Reshaping a nanobody against the protease Prp

The target is Prp, a ribosomal processing cysteine protease from Leptonema illini, or possibly one domain of it. The binder, a 117-residue nanobody, is modelled against a site where a helix lies beside strands and a short loop.

Target sequence: MIEISLRSDSEGRLTELQATGHAGLAVKGNDILCAAVSALLENLAAGLSEVVKAAEVRRDGDELRILIRPEAATELLCGTTLLTLKRLQSQHPDRIRITIQPELS

Starting nanobody: DVQLVESGGGVVQPGGSLRLSCVASGYLSVDYVLGWYRQAPGKEREKVAHITSYGGTGYADSAKGRFTISRDESKNTVYLQMNSLRPEDTAAYYCRALDLVLDRDYWGQGTLVTVSS

Computed backbone of the complex, before any changes:
């Protein structure tokens, strides 16, 4: 199961993405879905942290965590990535779970 | 440019329910927020609830547990289900769209909700 967890601020802007079950196995295995999700997430992480320079990327085991300082460019990158991830989830609902975490007040 | 048309307002007794609808037409970028705001007579407009393009929701404290925001992506429609209505919920309710990429706000004309015994 690929797990993607999202957190937003009080205005609805994405501030955190956390993913598990996608990265290590996708690089090593024959699992096409894990490879696709890993490529999308690595592209997003690089775009946010290295191009827009508005995020910190942390990796720990099979967990990827992206802490985002939201701006128009981060919303564009996250939006295009989440659009594609939601389409993959609809095609593979037993393999991908996307959840929204409550905003901390 | 986006147009928002609200519907579903009316008069209900305390404890009653209403469902507001807002149809969005026009182009929104890939990342946006749809929401409901309200303004009672003599008060400032306040947020009631929002829903993001990816499904994240947020509620004002006054709405939690009683109101539910949802959307139908295929119809570009956002809903506000209002249960356990109280006289203090009486207000004009406005639909809002915020394009997070273009940083543009759009507002509907509003729909009136009256809760009276």
């Amino acid at each position: 199961m690929i797990e993607i967890s999202l957190r937003s601020d009080s205005e609805g802007r994405l501030t955190e993405l956390q993913a598990t079950g996608h990265a290590g196995l996708a690089v090593k295995g024959n699992d096409i879905l894990c490879a696709a999700v890993s490529a999308l997430l690595e592209n997003l992480a690089a775009g946010l942290s290295e191009v827009v320079k508005a995020a910190e990327v942390r990796r720990d085991g099979d967990e990827l965590r992206i802490l985002i300082r939201p701006e128009a460019a981060t919303e564009l990158l996250c939006g295009t990535t989440l659009l594609t991830l939601k389409r993959l989830q609809s095609q593979h609902p037993d393999r991908i779970r996307i959840t929204i975490q409550p905003e901390l007040s | 440019d986006v147009q928002l048309v609200e519907s579903g307002g009316g008069v209900v007794q305390p404890g009653g329910s209403l469902r507001l609808s807002c149809v969005a037409s026009g182009y929104l970028s890939v990342d946006y927020v749809l929401g409901w705001y309200r303004q009672a007579p003599g008060k400032e407009r306040e947020k009631v609830a929002h829903i993001t393009s990816y499904g994240g929701t947020g509620y004002a404290d006054s709405a939690k547990g009683r109101f539910t925001i949802s959307r139908d992506e295929s119809k570009n429609t956002v809903y506000l289900q209002m249960n356990s209505l109280r006289p203090e919920d009486t207000a004009a309710y406005y639909c809002r769209a915020l394009d997070l990429v273009l940083d543009r706000d759009y507002w509907g004309q509003g729909t009136l909700v009256t809760v009276s015994s």

Residues are numbered sequentially along each chain, not by an antibody scheme. Every structure and binding effect here is a model prediction, not an experimental finding. Each variant is compared with the working design, the best so far, which changes only when a variant beats it.

1. The first variant is S53T/Y54I, in CDR2. Binder S53 grazes target K86, while binder Y54 rests on target L6, L14, L82 and I100 and hydrogen-bonds to S8 and the G12 backbone. Here the pair keeps predicted binding steady and is not retained. The isoleucine reaches only L82 and I100, and the threonine's backbone bonds to K86. Gains may offset losses, but the swaps cannot be judged separately.

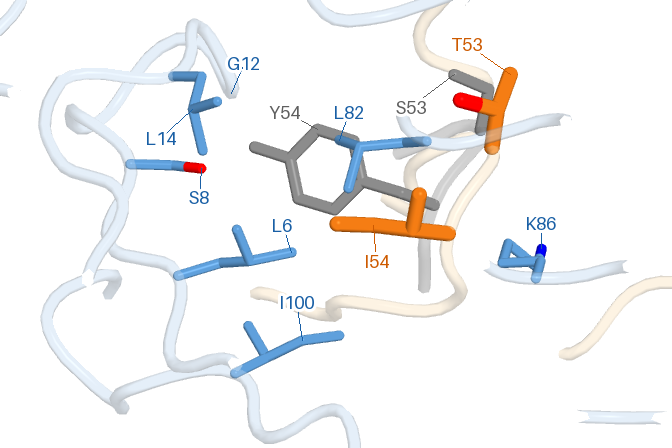
S53T/Y54I near target L6, L14, L82, K86 and I100, with old side chains in gray, new ones in orange and target residues in blue. Here and below, any dashes link polar atoms that lie close in one sampled model; some don't hold up in repeat predictions, and the text doesn't count them.

2. V30T alters a CDR1 valine lying against target G79 and L83. With this swap, predicted binding suffers badly, and no reliable pose emerges. Threonine is nearly valine's shape, so the likely cost is placing a hydroxyl on a nonpolar stretch of helix.

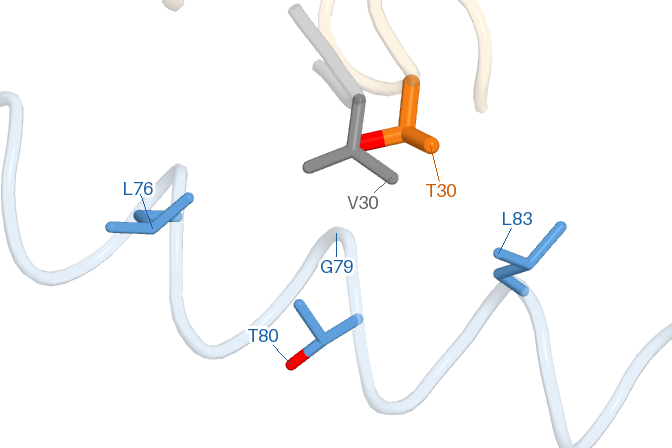
V30T beside target L76, G79, T80 and L83.

3. L98R replaces a CDR3 leucine that has no consistent contact with the target. Modelled binding holds steady, so the working design stands. The arginine forms a salt bridge with target E11 and bonds to its backbone, but also nears the positive R13. Attraction and repulsion may roughly cancel in this pose.

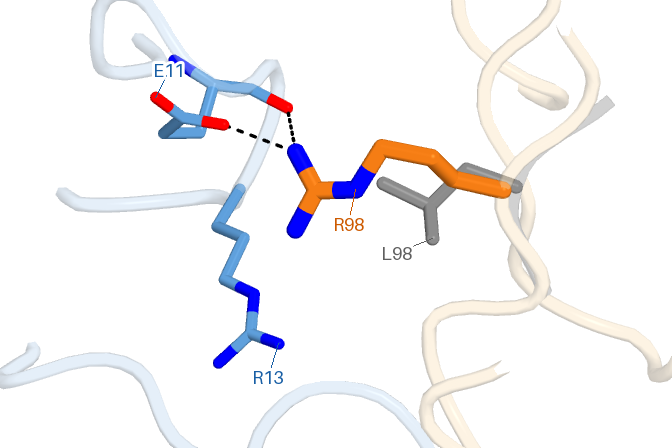
L98R with target E11 and R13.

4. V101A trims a CDR3 valine that touches target L76. If the binder is given this swap, it is predicted to bind worse. Its placement becomes uncertain, perhaps because alanine covers too little of that leucine.

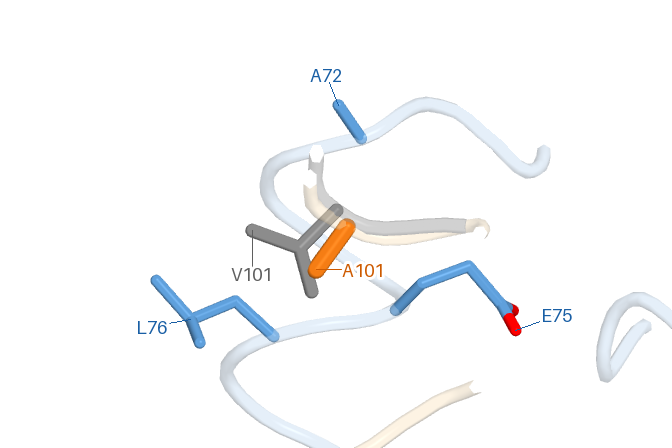
V101A near target A72, E75 and L76.

5. L100W enlarges the CDR3 leucine that leans on target R13 and E75. Here the swap lowers predicted binding. There is no dependable pose to inspect, but tryptophan's double ring may be too bulky for the space.

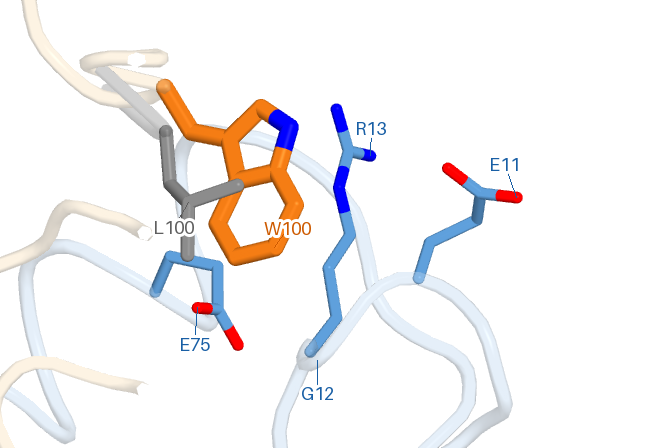
L100W among target E11, G12, R13 and E75.

6. L100Q puts a polar amide in place of the same leucine, against target R13 and E75. Predicted binding suffers severely, and the pose is unresolved. Although both target residues are charged, their stems are hydrocarbon and may prefer a nonpolar neighbour.

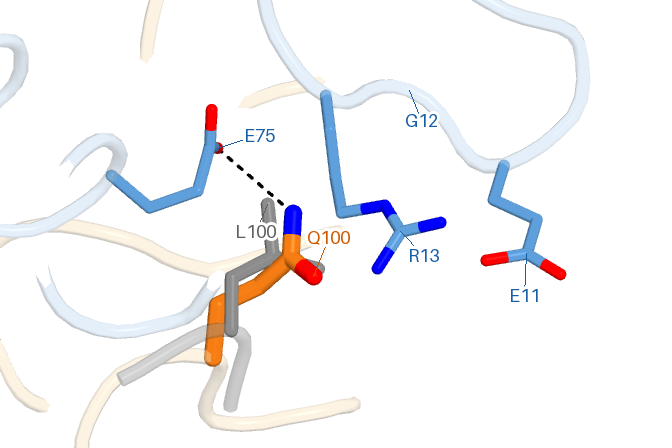
L100Q among target E11, G12, R13 and E75.

7. L100A cuts that leucine, with its hold on target R13 and E75, down to a methyl group. Computed binding deteriorates versus the working design, again without a trustworthy pose. Being nonpolar is apparently not enough, and the side chain probably needs some reach.

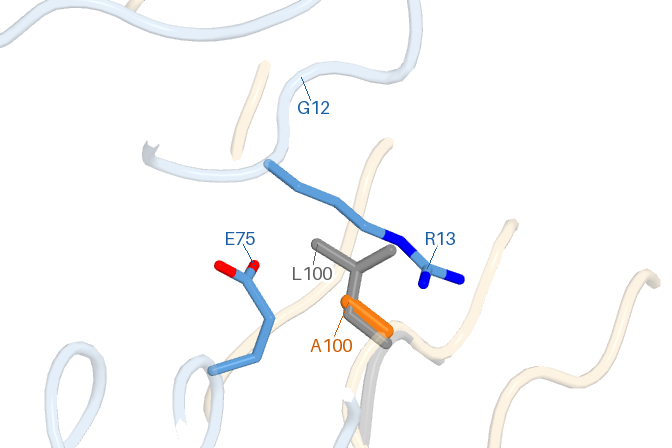
L100A near target G12, R13 and E75.

8. D31N changes a CDR1 aspartate that presses against the likewise negative target E75. Given this swap, the binder is expected to bind better, and the variant becomes the working design. Asparagine hydrogen-bonds to E75. It keeps aspartate's shape while dropping the charge and adding a donor, which plausibly turns repulsion into attraction.

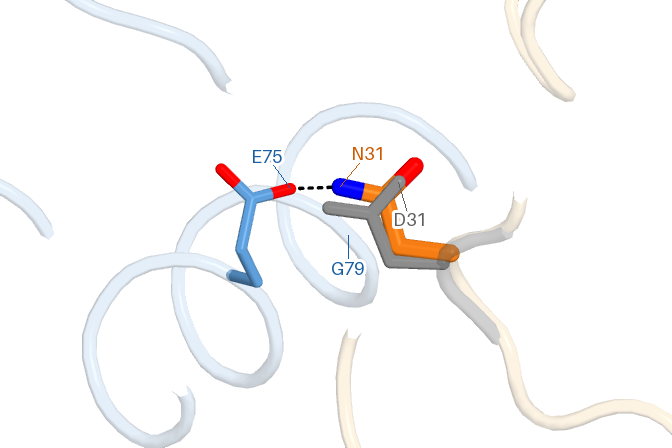
D31N beside target E75 and G79.

9. L98R returns, now alongside binder N31, where the leucine just brushes target R13. Here it raises predicted binding and is carried forward. The arginine again pairs with target E11, this time without the close approach to R13. That may explain the gain, and it suggests that a swap's value can depend on the rest of the binder.

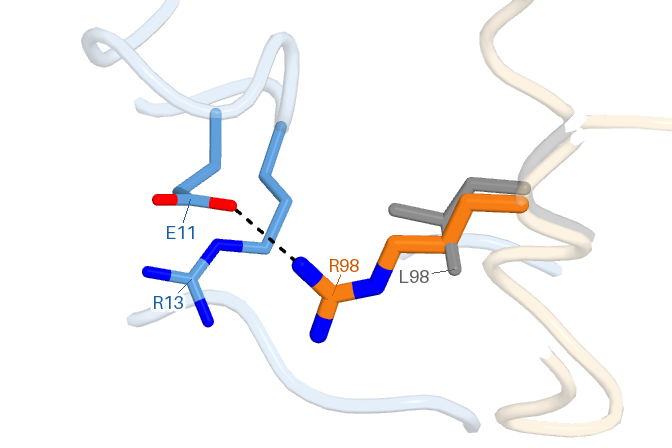
L98R with target E11 and R13.

10. G56D adds an acid to CDR2, where the glycine hardly reaches target I100. With this swap, modelled binding suffers greatly. Aspartate bonds to target S8 and meets I100, while binder V101 loses a contact with target E75. Crowding, or a charge beside a nonpolar residue, may outweigh the new bond.

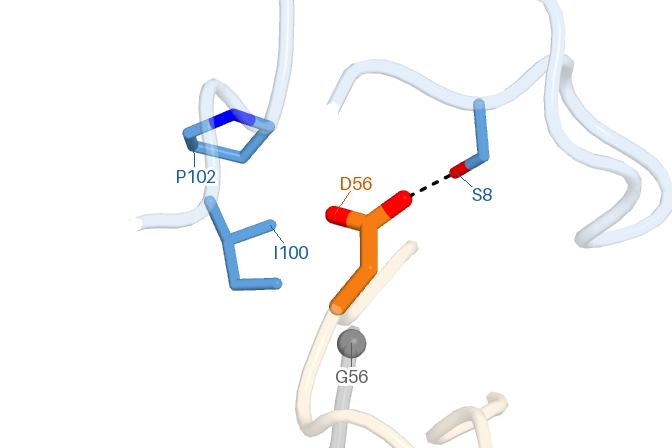
G56D near target S8, I100 and P102.

11. N31S shortens the binder asparagine that touches target G79 and bonds to both the side chain and backbone of E75. Predicted binding improves over the working design, and the swap is kept. Serine still bonds to E75 and nestles against it, while the backbone of binder Y54 gains a bond to target K86. A smaller donor may let the loops settle more closely.

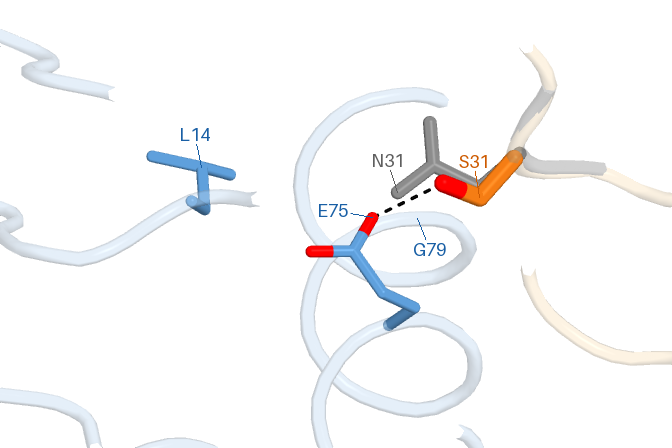
N31S with target L14, E75 and G79.

12. T52N/G56A changes two CDR2 residues: the threonine sits on target G12, and the glycine skims target I100. If the binder is given both, it is predicted to bind better, so both are adopted. Asparagine bonds to the G12 backbone, binder V33 comes to rest on G12, and alanine only grazes target S8 and I100. Binder Y54 gives up its bonds to target S8 and K86. A better grip on the target loop could explain the gain, though neither swap can take the credit alone.

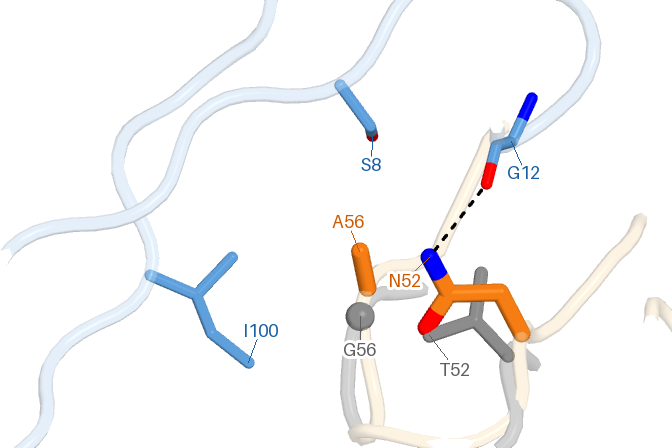
T52N/G56A near target S8, G12 and I100.

13. Y54F removes the hydroxyl from the binder tyrosine lying on target L6, L14, L82 and I100. Here the swap leaves predicted binding about level, and tyrosine stays. Phenylalanine keeps the same contacts, so the hydroxyl seems dispensable in this design.

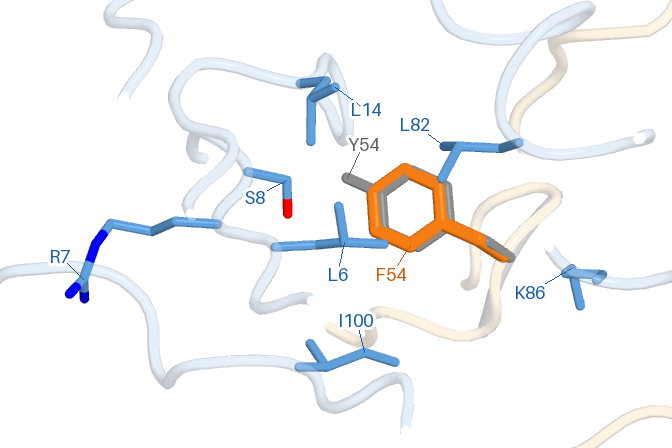
Y54F against target L6, L14, L82 and I100.

14. Y54V removes the ring itself from that nonpolar target patch. Computed binding is essentially unaffected, and the swap is set aside. Valine reaches only target L6 and I100, and binder V30 leaves target T80. However, binder N52 now bonds to target S8, and the backbone of binder S53 to target K86. These bonds may compensate for the thinner packing.

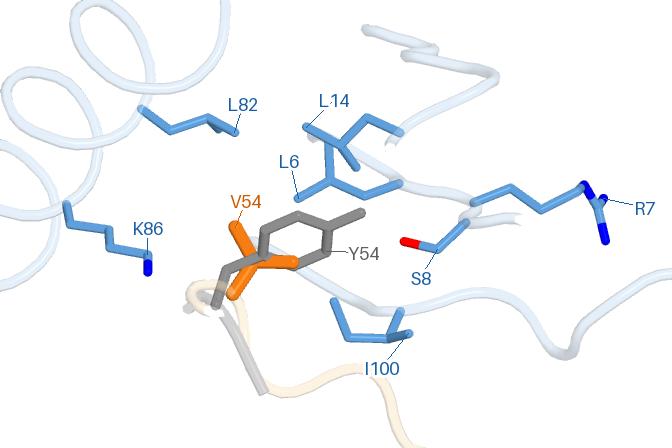
Y54V near target L6, S8, L14, L82, K86 and I100.

15. L100D/V101A alters the CDR3 leucine on target R13 and E75 together with the valine on target E75 and L76. Predicted binding deteriorates sharply versus the working design. Aspartate forms a salt bridge with R13, and alanine retains only L76. Binder K47 takes over target E11 from binder R98, and binder S31 loses its bond to E75. The new charge pairs seem a poor trade for the lost contacts, though the blame cannot be divided between the swaps.

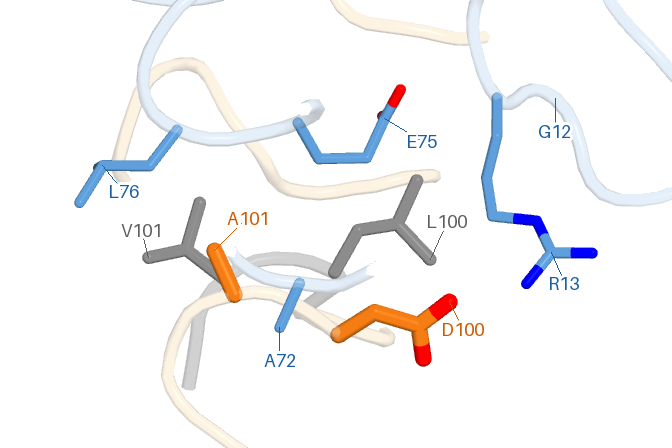
L100D/V101A near target R13, E75 and L76.

16. S53G strips the side chain from a CDR2 serine that is only in slight contact with target K86. Given this swap, the binder is expected to bind far worse. Glycine stays near K86 and binder N52 gains a bond to target S8, but in CDR1, V30 loses target T80 and S31 loses target E75. Local contacts do not explain this, though glycine may loosen the loop and shift the pose.

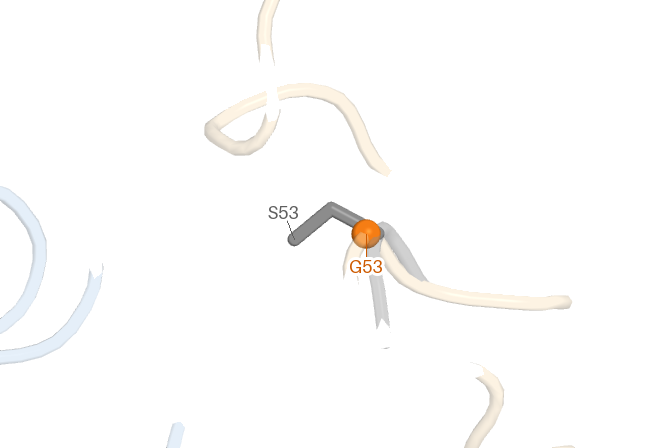
S53G, with no target residue close enough to be drawn.

17. L100F puts a single ring in place of the binder leucine on target R13 and E75. Here the swap keeps modelled binding steady, and leucine remains. Phenylalanine holds both contacts and adds target G12, while binder V30 gains target L76. Binder V33 loses G12, however, and R98 loses its salt bridge to target E11. The ring appears to fit, at some cost to its neighbours.

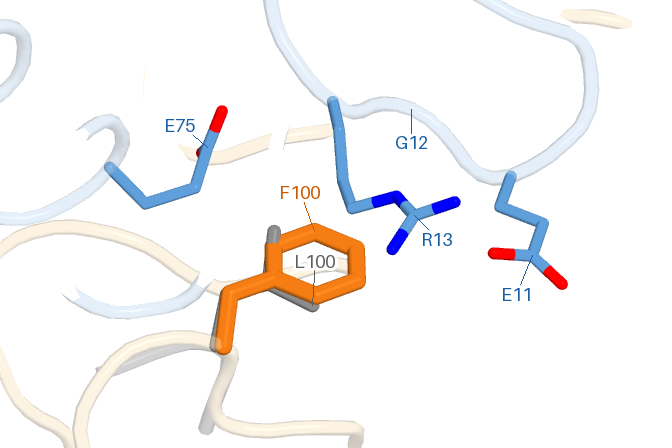
L100F among target E11, G12, R13 and E75.

18. A56L enlarges the CDR2 alanine that lightly touches target S8 and I100. With this swap, predicted binding suffers heavily, and alanine stays. Leucine packs against both, and the backbone of binder S53 bonds to target K86, but binder Y54 loses its contact with I100. Since aspartate also fared badly here, limited room is a likelier explanation than charge alone.

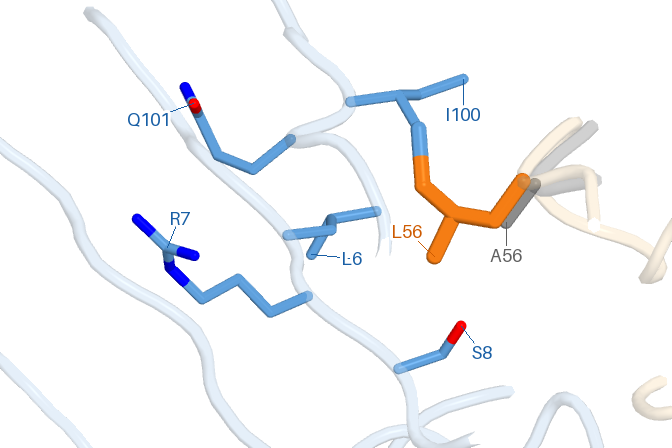
A56L near target L6, S8 and I100.

The best design is variant 12, which carries D31S/T52N/G56A/L98R relative to the start. It is predicted to bind far better than the starting nanobody, and its interface is modelled with confidence.

Final nanobody: DVQLVESGGGVVQPGGSLRLSCVASGYLSVSYVLGWYRQAPGKEREKVAHINSYGATGYADSAKGRFTISRDESKNTVYLQMNSLRPEDTAAYYCRARDLVLDRDYWGQGTLVTVSS

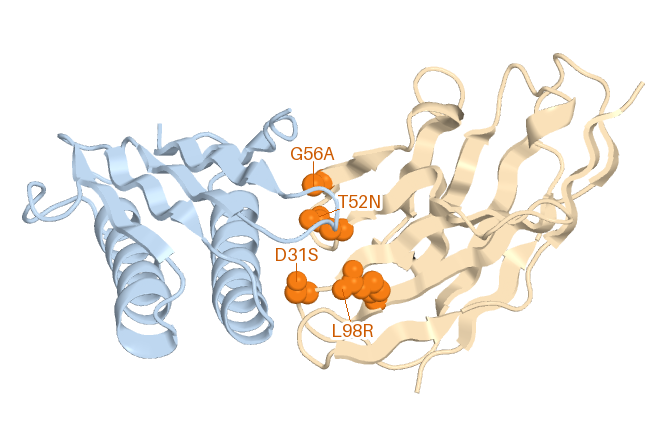
The whole final complex, with the target in pale blue, the binder in pale orange and side chains that differ from the start as orange spheres.

Along the target helix, the predictions favor nonpolar packing: binder V30 on target G79, T80 and L83, binder V101 on target E75 and L76, and leucine or phenylalanine at binder 100 against target R13 and E75. Binder 54 covers the target's L6, L14, L82 and I100 patch and is more forgiving, accepting tyrosine, phenylalanine or valine.

For polar contacts, they favor a small neutral donor at binder 31 facing target E75, and arginine at binder 98 reaching target E11 while staying clear of R13. Asparagine at binder 52, bonded to the target G12 backbone, is favored together with alanine at 56.

On the binder, the predictions argue against an acid at 31, a hydroxyl at 30, glycine at 53, trimming the valine at 101, and a polar, tiny or very bulky residue at 100. They also favor keeping 56 small, since the larger side chains tried there add contacts yet weaken modelled binding.